The binder covered a surface of a flavodoxin-like domain-containing protein from Negativicutes, formed by a helix rich in hydrophobic side chains and by the loops around it. Every structure here was a prediction, and each outcome was computed from those structures, not measured.

Target sequence: MNSIVIYSSRTGNTKQVAEAIVGVLPEGTPCVPVNEAPADLSQYDVVFMGFWADQGNADKAAQAVLKRIDNEKVALFATLGVPPMMPHAKETMVAATGLLPNGQEPLGTFMCQGKVDPKVIEMMFKIFPDGHPHGRSAEREERHKQAASHPDANDLANAATFAKDILAKLG

Starting minibinder, 66 residues: LRAAYLRVRDEMDDDQQQVLDQVIESHREGLKTNTDAIREFFIFAFGDEEEGLEGFSIFMRYLATQ

Structure prediction before any mutation:
């Protein structure tokens, strides 16, 4: 059983998730960024493809790879810059799935929040005044404090569980 | 104008792009945002006052069409 993990990562968040996934796959499983992804993926029984969310779809670099993953067995994973909003996160994964050339349904999907720069959080609260849906509140402020440390140990453990679940489906 | 905005957006990190998306969403819903803070955000995001203000100008023109 040959696997590969391919990831597109701008700030390192998706790379951290990819490393957690490959860490529970058989030793020697490649984990490569999109710019080092093999042109020929036919040797792999399953392709794990990771991306960051960009305007409701995979990022552009990830889209280029997704369009050529014709493998029957694919697992998708992604990071978001802010906490996943339920409809937005699902729509993003559906859009990315739709780029697969053979209409294959992924064996599974995984999403988690990536690290958010604390300065971006502070400026966001200046842009959106108190009482605004995106503005400062005690609950939102706490979630953003946690986001500054994401992907955290729980996110990476869940990514490892995701990878184990995919392997179980193969076997 | 949309193409110009998308090029500006592509210069930003994921979290920065999400802030812009939320401003556009707020605008479409008629919710007020702090324009001075948006300008400062662009200067921060680009790390340069002139480049940030150029991006801000493009964004505000695009926003007005939304």
């Amino acid at each position: 059983m040959n696997s590969i993990v391919i990831y597109s990562s701008r700030t390192g968040n998706t790379k951290q998730v990819a490393e957690a996934i490959v860490g529970v796959l058989p030793e020697g499983t490649p984990c490569v960024p999109v710019n080092e992804a093999p042109a020929d993926l036919s040797q792999y029984d399953v392709v794990f493809m990771g991306f960051w969310a960009d305007q409701g779809n995979a990022d552009k670099a990830a889209q280029a790879v997704l369009k050529r993953i014709d493998n029957e067995k694919v697992a998708l994973f992604a990071t978001l810059g802010v906490p996943p909003m339920m409809p937005h996160a699902k729509e993003t994964m559906v859009a990315a799935t739709g780029l697969l050339p053979n209409g294959q349904e992924p064996l599974g999907t995984f999403m988690c929040q990536g690290k958010v720069d604390p300065k971006v959080i502070e400026m966001m609260f200046k842009i959106f005044p108190d009482g605004h849906p995106h503005g400062r509140s005690a609950e939102r402020e706490e979630r953003h404090k946690q986001a500054a440390s994401h992907p955290d140990a729980n996110d990476l453990a869940n990514a490892a569980t995701f990878a184990k679940d995919i392997l179980a489906k193969l076997g | 104008l949309r193409a110009a905005y998308l090029r500006v957006r592509d210069e930003m990190d994921d979290d920065q792009q999400q802030v812009l998306d939320q401003v556009i969403e707020s605008h479409r819903e008629g919710l007020k945002t702090n324009t001075d803070a948006i300008r400062e955000f662009f200067i921060f995001a680009f790390g340069d006052e002139e480049e940030g203000l150029e991006g801000f100008s493009i964004f505000m023109r695009y926003l007005a069409t939304q």

In the starting model, the binder's second and third helices and their connecting loop lay against target M123, M124, I127 and F128. Each variant was compared with the parent, meaning the best design up to that point. Changes always refer to the binder.

D14S altered a second-helix aspartate that rested against target W52. The change was predicted to be deleterious. No reliable complex was modelled, which suggested that serine could not replace the packing or charge of aspartate here.

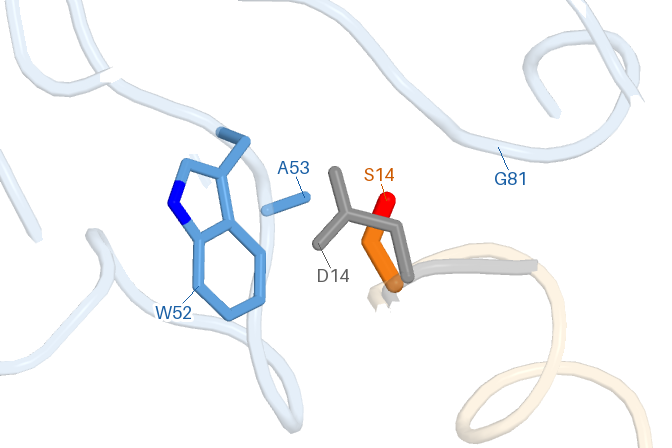
D14S overlaid on the parent's pose near target W52, A53 and G81, with the old side chain gray, the new one orange and target residues blue. The close-ups each come from a single predicted structure, whose polar contacts are dashed; the description keeps to bonds found in a majority of the models.

In R9A+A37K+E40Q, the original A37 lay against target K126 and I127, while R9 and E40 only grazed target Q55 and M123, respectively. Predicted binding was reduced, and the binder's placement became uncertain. A long, positive lysine may have fitted poorly beside target K126, although it was not tested alone.

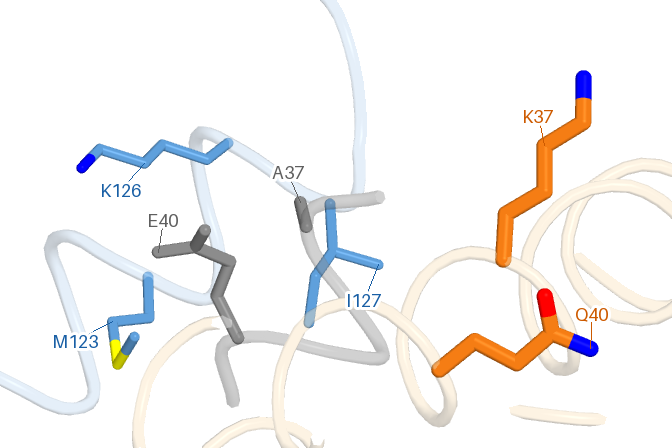
A37K and E40Q overlaid on the parent's pose, with target M123, K126 and I127.

L6E+R9K+D13M+F41Q replaced F41, which packed against target M123 and I127. L6 had no persistent contact, R9 brushed target Q55, and D13 brushed target R10 and T11. This variant was expected to be a weaker binder, and it had no dependable pose. Placing a polar amide on a hydrophobic patch was a plausible cause, though the other changes could have contributed.

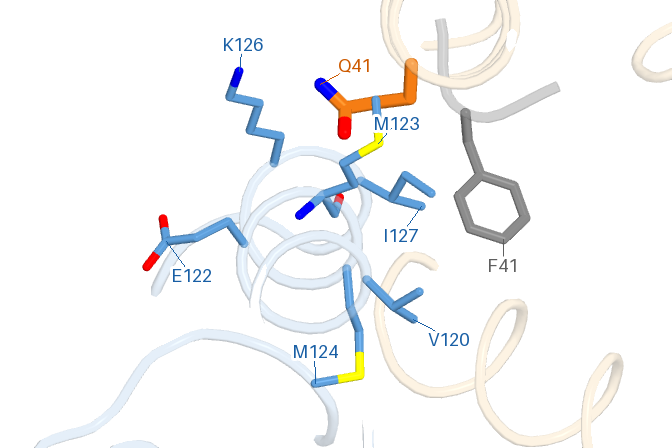
F41Q overlaid on the parent's pose, with target residues including M123, M124 and I127.

Y5Q changed a first-helix tyrosine that made no lasting contact with the target. Predicted affinity was lower, and the complex could not be modelled with confidence. The contacts did not explain this, but the ring may have supported the binder's own fold.

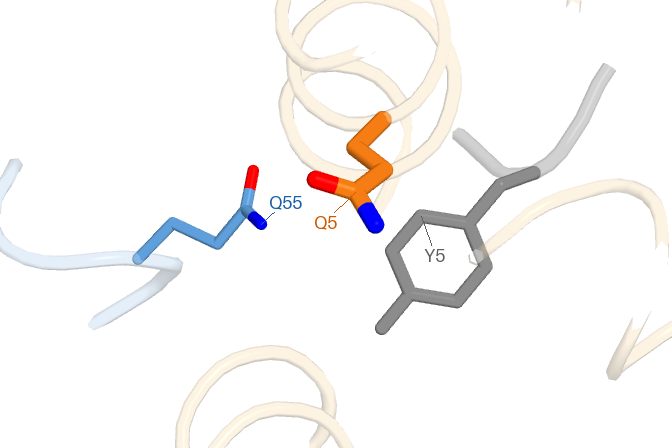
Y5Q overlaid on the parent's pose, with target Q55.

D13Y+Q18E+Q22M+S26F spanned the first loop and second helix. D13 had skimmed target R10 and T11, and Q18 target V82. Q22 had lain against target F128 and H134, and S26 had hydrogen-bonded to target H132. The combination was predicted to boost binding greatly and became the parent.

Y13 now packed against target R10, W52 and D54, while E18 lay along target R140, formed a salt bridge with R143 and hydrogen-bonded to H144. M22 reached target M124, F128, S137 and R140, and F26 covered target F128 and G131 to P133. Binder D10 lost a salt bridge to target K60, but backbone hydrogen bonds appeared from binder D10 and M12 to target Q55, and from binder D14 to target D54. Larger nonpolar surfaces and a complementary charge probably both helped, though no single change could be credited.

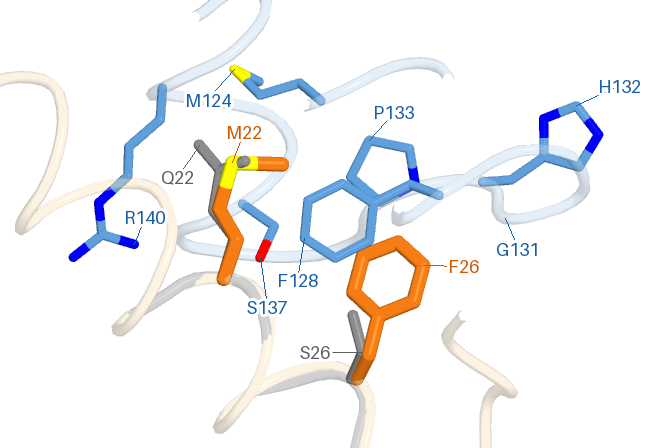
Q22M and S26F, with the earlier binder overlaid on the variant's pose, near target M124, F128, H132, P133 and R140.

In E25D+T33V+E40D, the original E25 hydrogen-bonded to target S137 and paired with R140. T33 touched target F128, and E40 grazed target M123. Predicted binding was improved, and all three changes were carried forward. D25 formed salt bridges with both target R136 and R140, while V33 and D40 kept their predecessors' contacts. The shorter acid may have sat better between the arginines, and valine may have suited the aromatic ring better than threonine did.

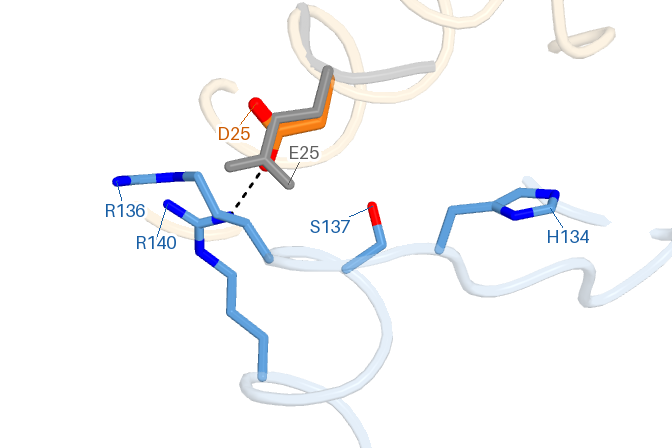
E25D with target H134, R136, S137 and R140.

M22A+D25E+V33T+N34D altered M22, which lay on target M124, F128 and R140, along with the arginine-bound D25 and V33 beside target F128. N34 had packed against target I127 and shared a backbone hydrogen bond with it. The set was predicted to be strongly deleterious and yielded no trustworthy pose. E25 and T33 had been tolerated in an earlier parent, so the lost methionine bulk or the new charge beside target I127 seemed likelier causes.

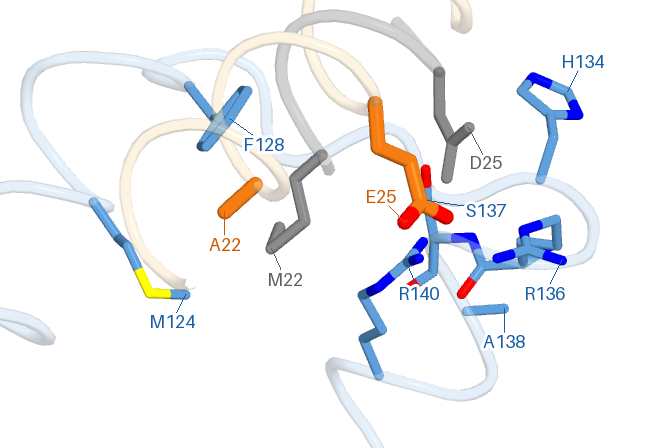
M22A and D25E overlaid on the parent's pose, with target M124, F128, R136 and R140.

D21T+F26L+V33T changed the salt bridge from D21 to target R140 and two side chains resting on target F128. Predicted affinity was much lower. T21 scarcely reached the arginine, whereas L26 touched target F128 and H134, T33 stayed on target F128, and binder N34 gained a hydrogen bond to the backbone of target K126. The missing charge pair was a likely cost, perhaps compounded by the loss of aromatic packing.

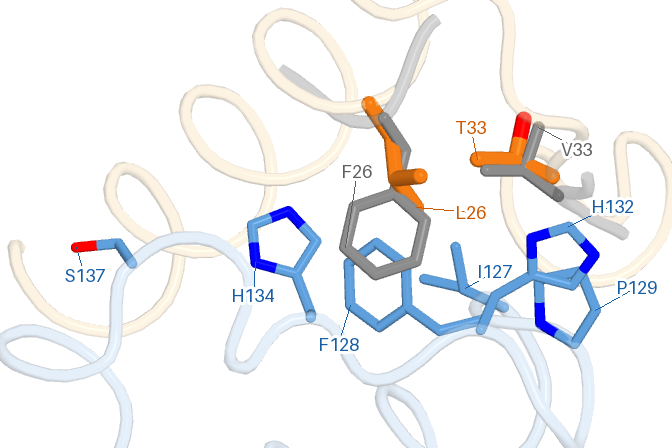
F26L and V33T with target I127, F128, H132 and H134.

D21Q+M22Q+D25L+A37V replaced both aspartates paired with target R140, the methionine on target M124 and F128, and the alanine against target K126 and I127. The variant was expected to be a far weaker binder. Q21 made no stable contact, Q22 no longer reached target M124, and L25 merely brushed target R136. V37 kept its neighbors and binder D15 gained contact with target V120, but the unchanged E18 lost its hold on target R140, R143 and H144. Neutralizing the acids had probably loosened this whole stretch of helix.

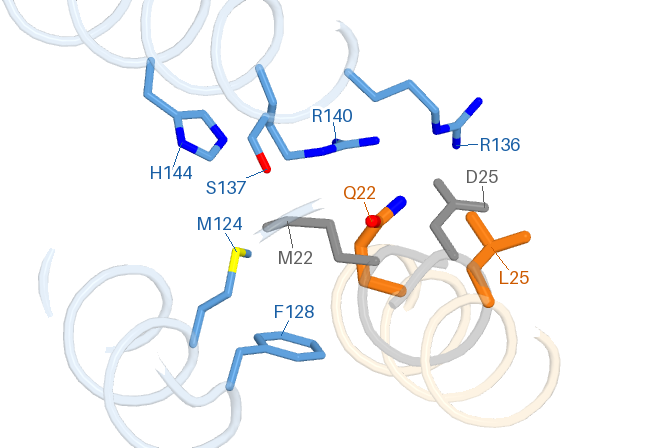
M22Q and D25L with target M124, F128, R136, R140 and H144.

D25I changed only the aspartate that bridged target R136 and R140. It was predicted to diminish binding. Isoleucine made just a glancing contact with target R136, and binder E18 stopped packing against target R140. As a lone substitution, this gave the clearest evidence that the arginines favored an acidic partner at position 25.

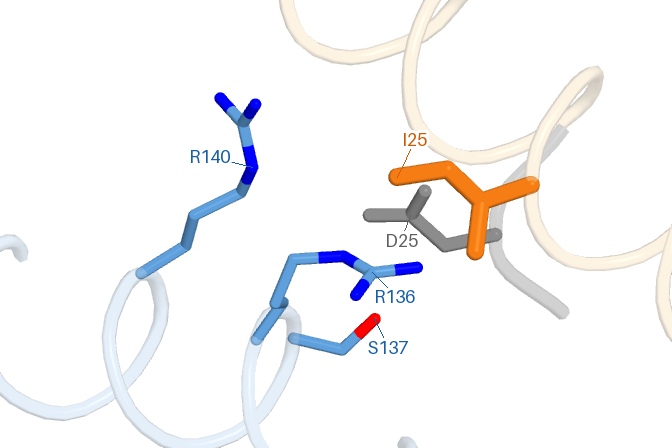
D25I with target R136, S137 and R140.

M12L affected a loop residue whose contact with target Q55 was a backbone hydrogen bond. The change was predicted to be beneficial and was retained. L12 made the same bond, so the contacts did not account for the gain, though leucine may have steadied the loop. In this parent's model, D25 bonded to target S137 and R140.

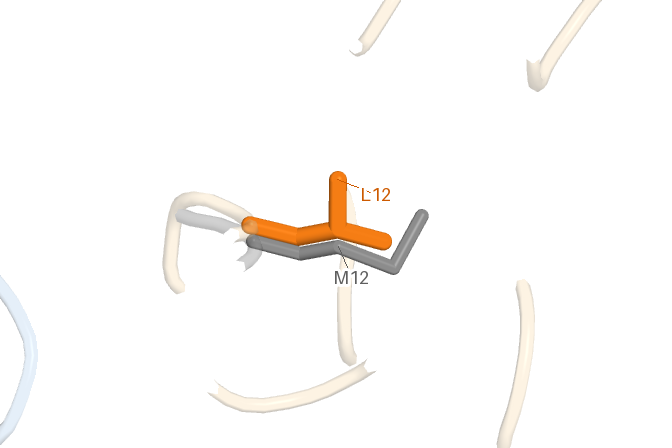
M12L, with no target residue close enough to be drawn.

In D10F+Y13D+V19A+F26Y, the original D10 made a backbone bond to target Q55, and Y13 lay on target R10, W52 and D54. V19 touched target M124, and F26 touched target F128 and P133. Predicted binding was sharply reduced. F10 lost the backbone bond, while D13 paired with target R10 and still touched W52 but left D54. A19 remained on target M124, and Y26 added contacts with target G131 and S137, from which binder M22 and D25 withdrew. The new interactions apparently could not offset the losses, which may have centered on the first loop.

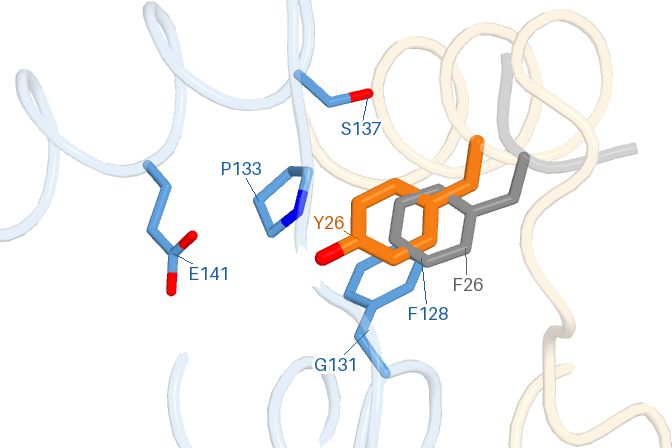
F26Y with target F128, G131, P133, S137 and E141.

R7K exchanged a first-helix arginine that had no consistent target partner. It was predicted to be essentially neutral, and the parent was kept. Lysine likewise stayed clear of the target and preserved the charge, which probably explained the tolerance.

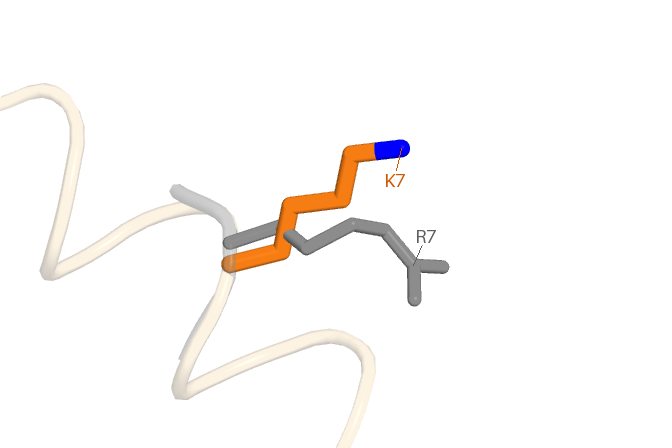
R7K, with no target residue close enough to be drawn.

Y13L+Q17N+V33L replaced the tyrosine on target R10, W52 and D54, a glutamine grazing target Q55, and the valine on target F128. These changes were predicted to diminish binding severely, and no convincing complex emerged. Leucine may have lacked the flat surface that tyrosine offered the tryptophan and arginine, although crowding at position 33 was also possible.

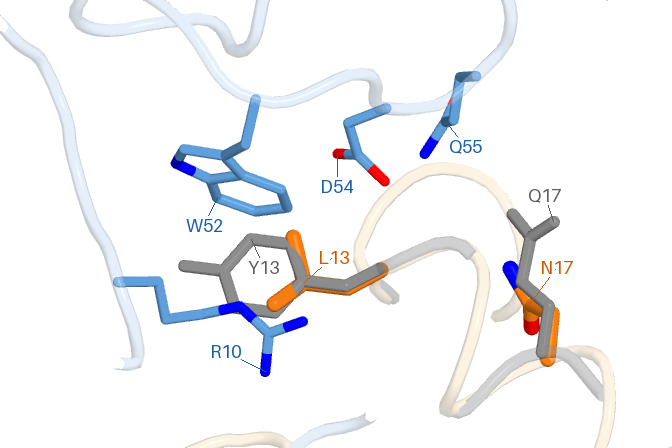
Y13L and Q17N overlaid on the parent's pose, with target R10, W52, D54 and Q55.

Y13V+E18D+F26H+I38L altered the same tyrosine, the glutamate engaging target R140, R143 and H144, the phenylalanine on target F128 and P133, and an isoleucine on target I127. Predicted affinity was far lower. V13 lost target R10, D18 had no lasting partner, H26 touched target F128 and H132, and L38 scarcely met target I127. The salt bridge from binder D21 and the backbone bond from binder D10 also disappeared. Aspartate seemed too short at position 18 despite its charge, but this was only one of several losses.

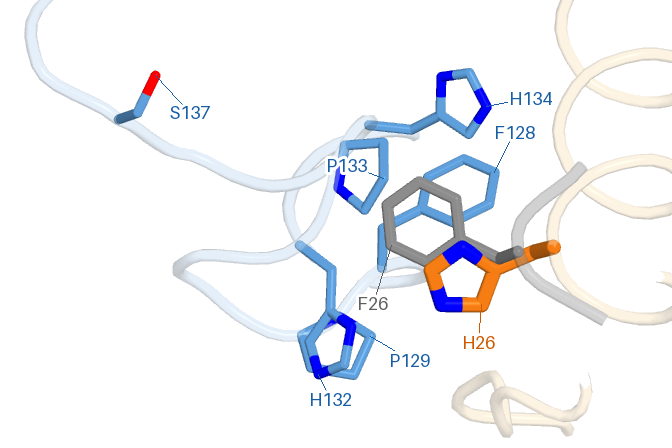
F26H with target F128, H132, P133 and H134.

M22A+D25E+N34T+D40E changed M22, which lay across target M124, F128, S137 and R140, and D25, which bonded to the last two. N34 had held target I127, and D40 had brushed target M123. The result was expected to be a much weaker binder, and its position on the target was unresolved. Both glutamates had been present in earlier parents, which again pointed to position 22 or 34 without separating them.

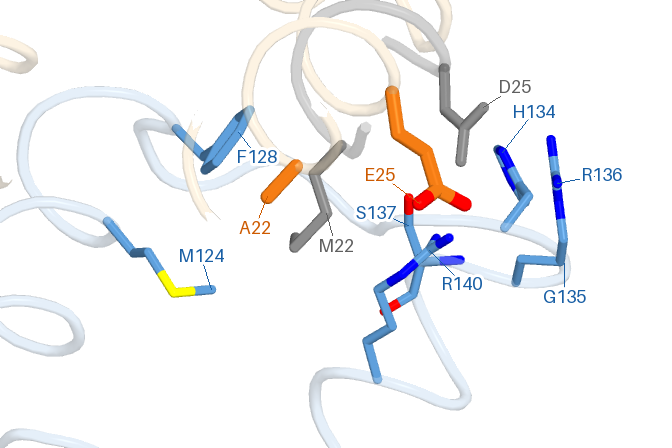
M22A and D25E overlaid on the parent's pose, with target M124, F128, S137 and R140.

L12R+M22F+E29H+V33A altered that same methionine, together with L12, backbone-bonded to target Q55, E29, hydrogen-bonded to target H134, and V33 on target F128. The combination was predicted to be highly deleterious and gave no credible pose. A rigid ring may not have fitted where flexible methionine did, but any of the other changes could have been responsible.

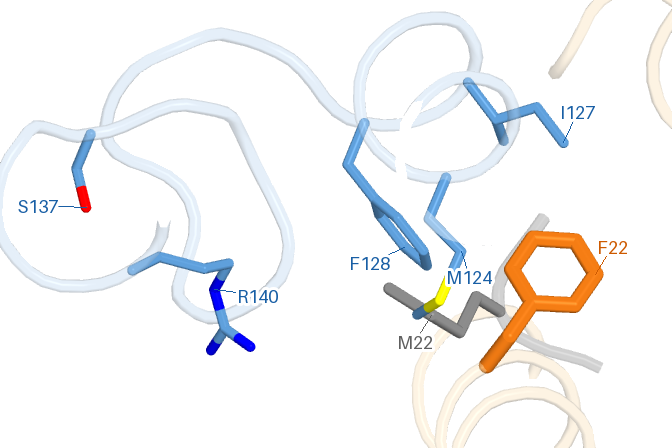
M22F overlaid on the parent's pose, with target M124, I127, F128, S137 and R140.

The best design overall therefore carried M12L+D13Y+Q18E+Q22M+E25D+S26F+T33V+E40D. Its interface was modelled with confidence, and its predicted binding was greatly improved over the start.

Final sequence: LRAAYLRVRDELYDDQQEVLDMVIDFHREGLKVNTDAIRDFFIFAFGDEEEGLEGFSIFMRYLATQ

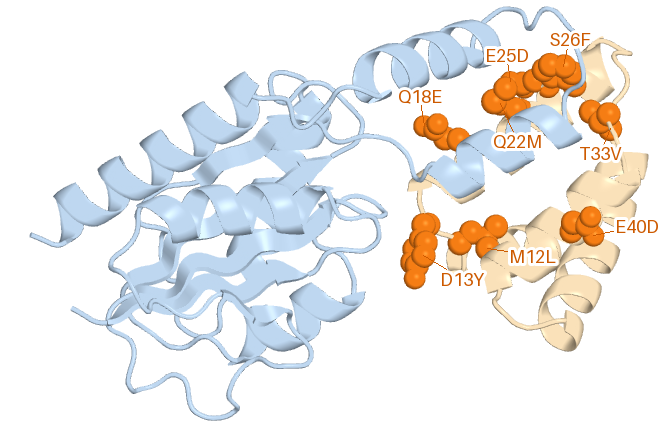
The final complex, with the target pale blue, the binder pale orange and side chains that differ from the start as orange spheres.

Taken together, the predictions favored a hydrophobic center flanked by polar contacts. Binder V19, M22, V23, F26 and V33 covered target M124 and F128, while A37, I38, F41 and F44 lined the target helix from K119 to I127. N34 tied the binder's loop to the backbone of target I127. Beside this center, target R140 and R143 favored acids of suitable reach, with glutamate at binder position 18 and aspartate at 21 and 25. At the other edge, the favored arrangement placed binder Y13 against target R10 and W52, kept D14, and had leucine at position 12, with backbone bonds to target D54 and Q55.

The predictions argued against neutralizing the acidic stretch, shrinking M22, giving up the aromatic rings at 13, 26 and 41, or putting lysine at 37. Most of these preferences came from combined changes and remained inferences. Only the benefit of L12, the tolerance of K7 and the costs of D25I, D14S and Y5Q were isolated, the last a warning that even a residue without steady target contact could matter to predicted binding.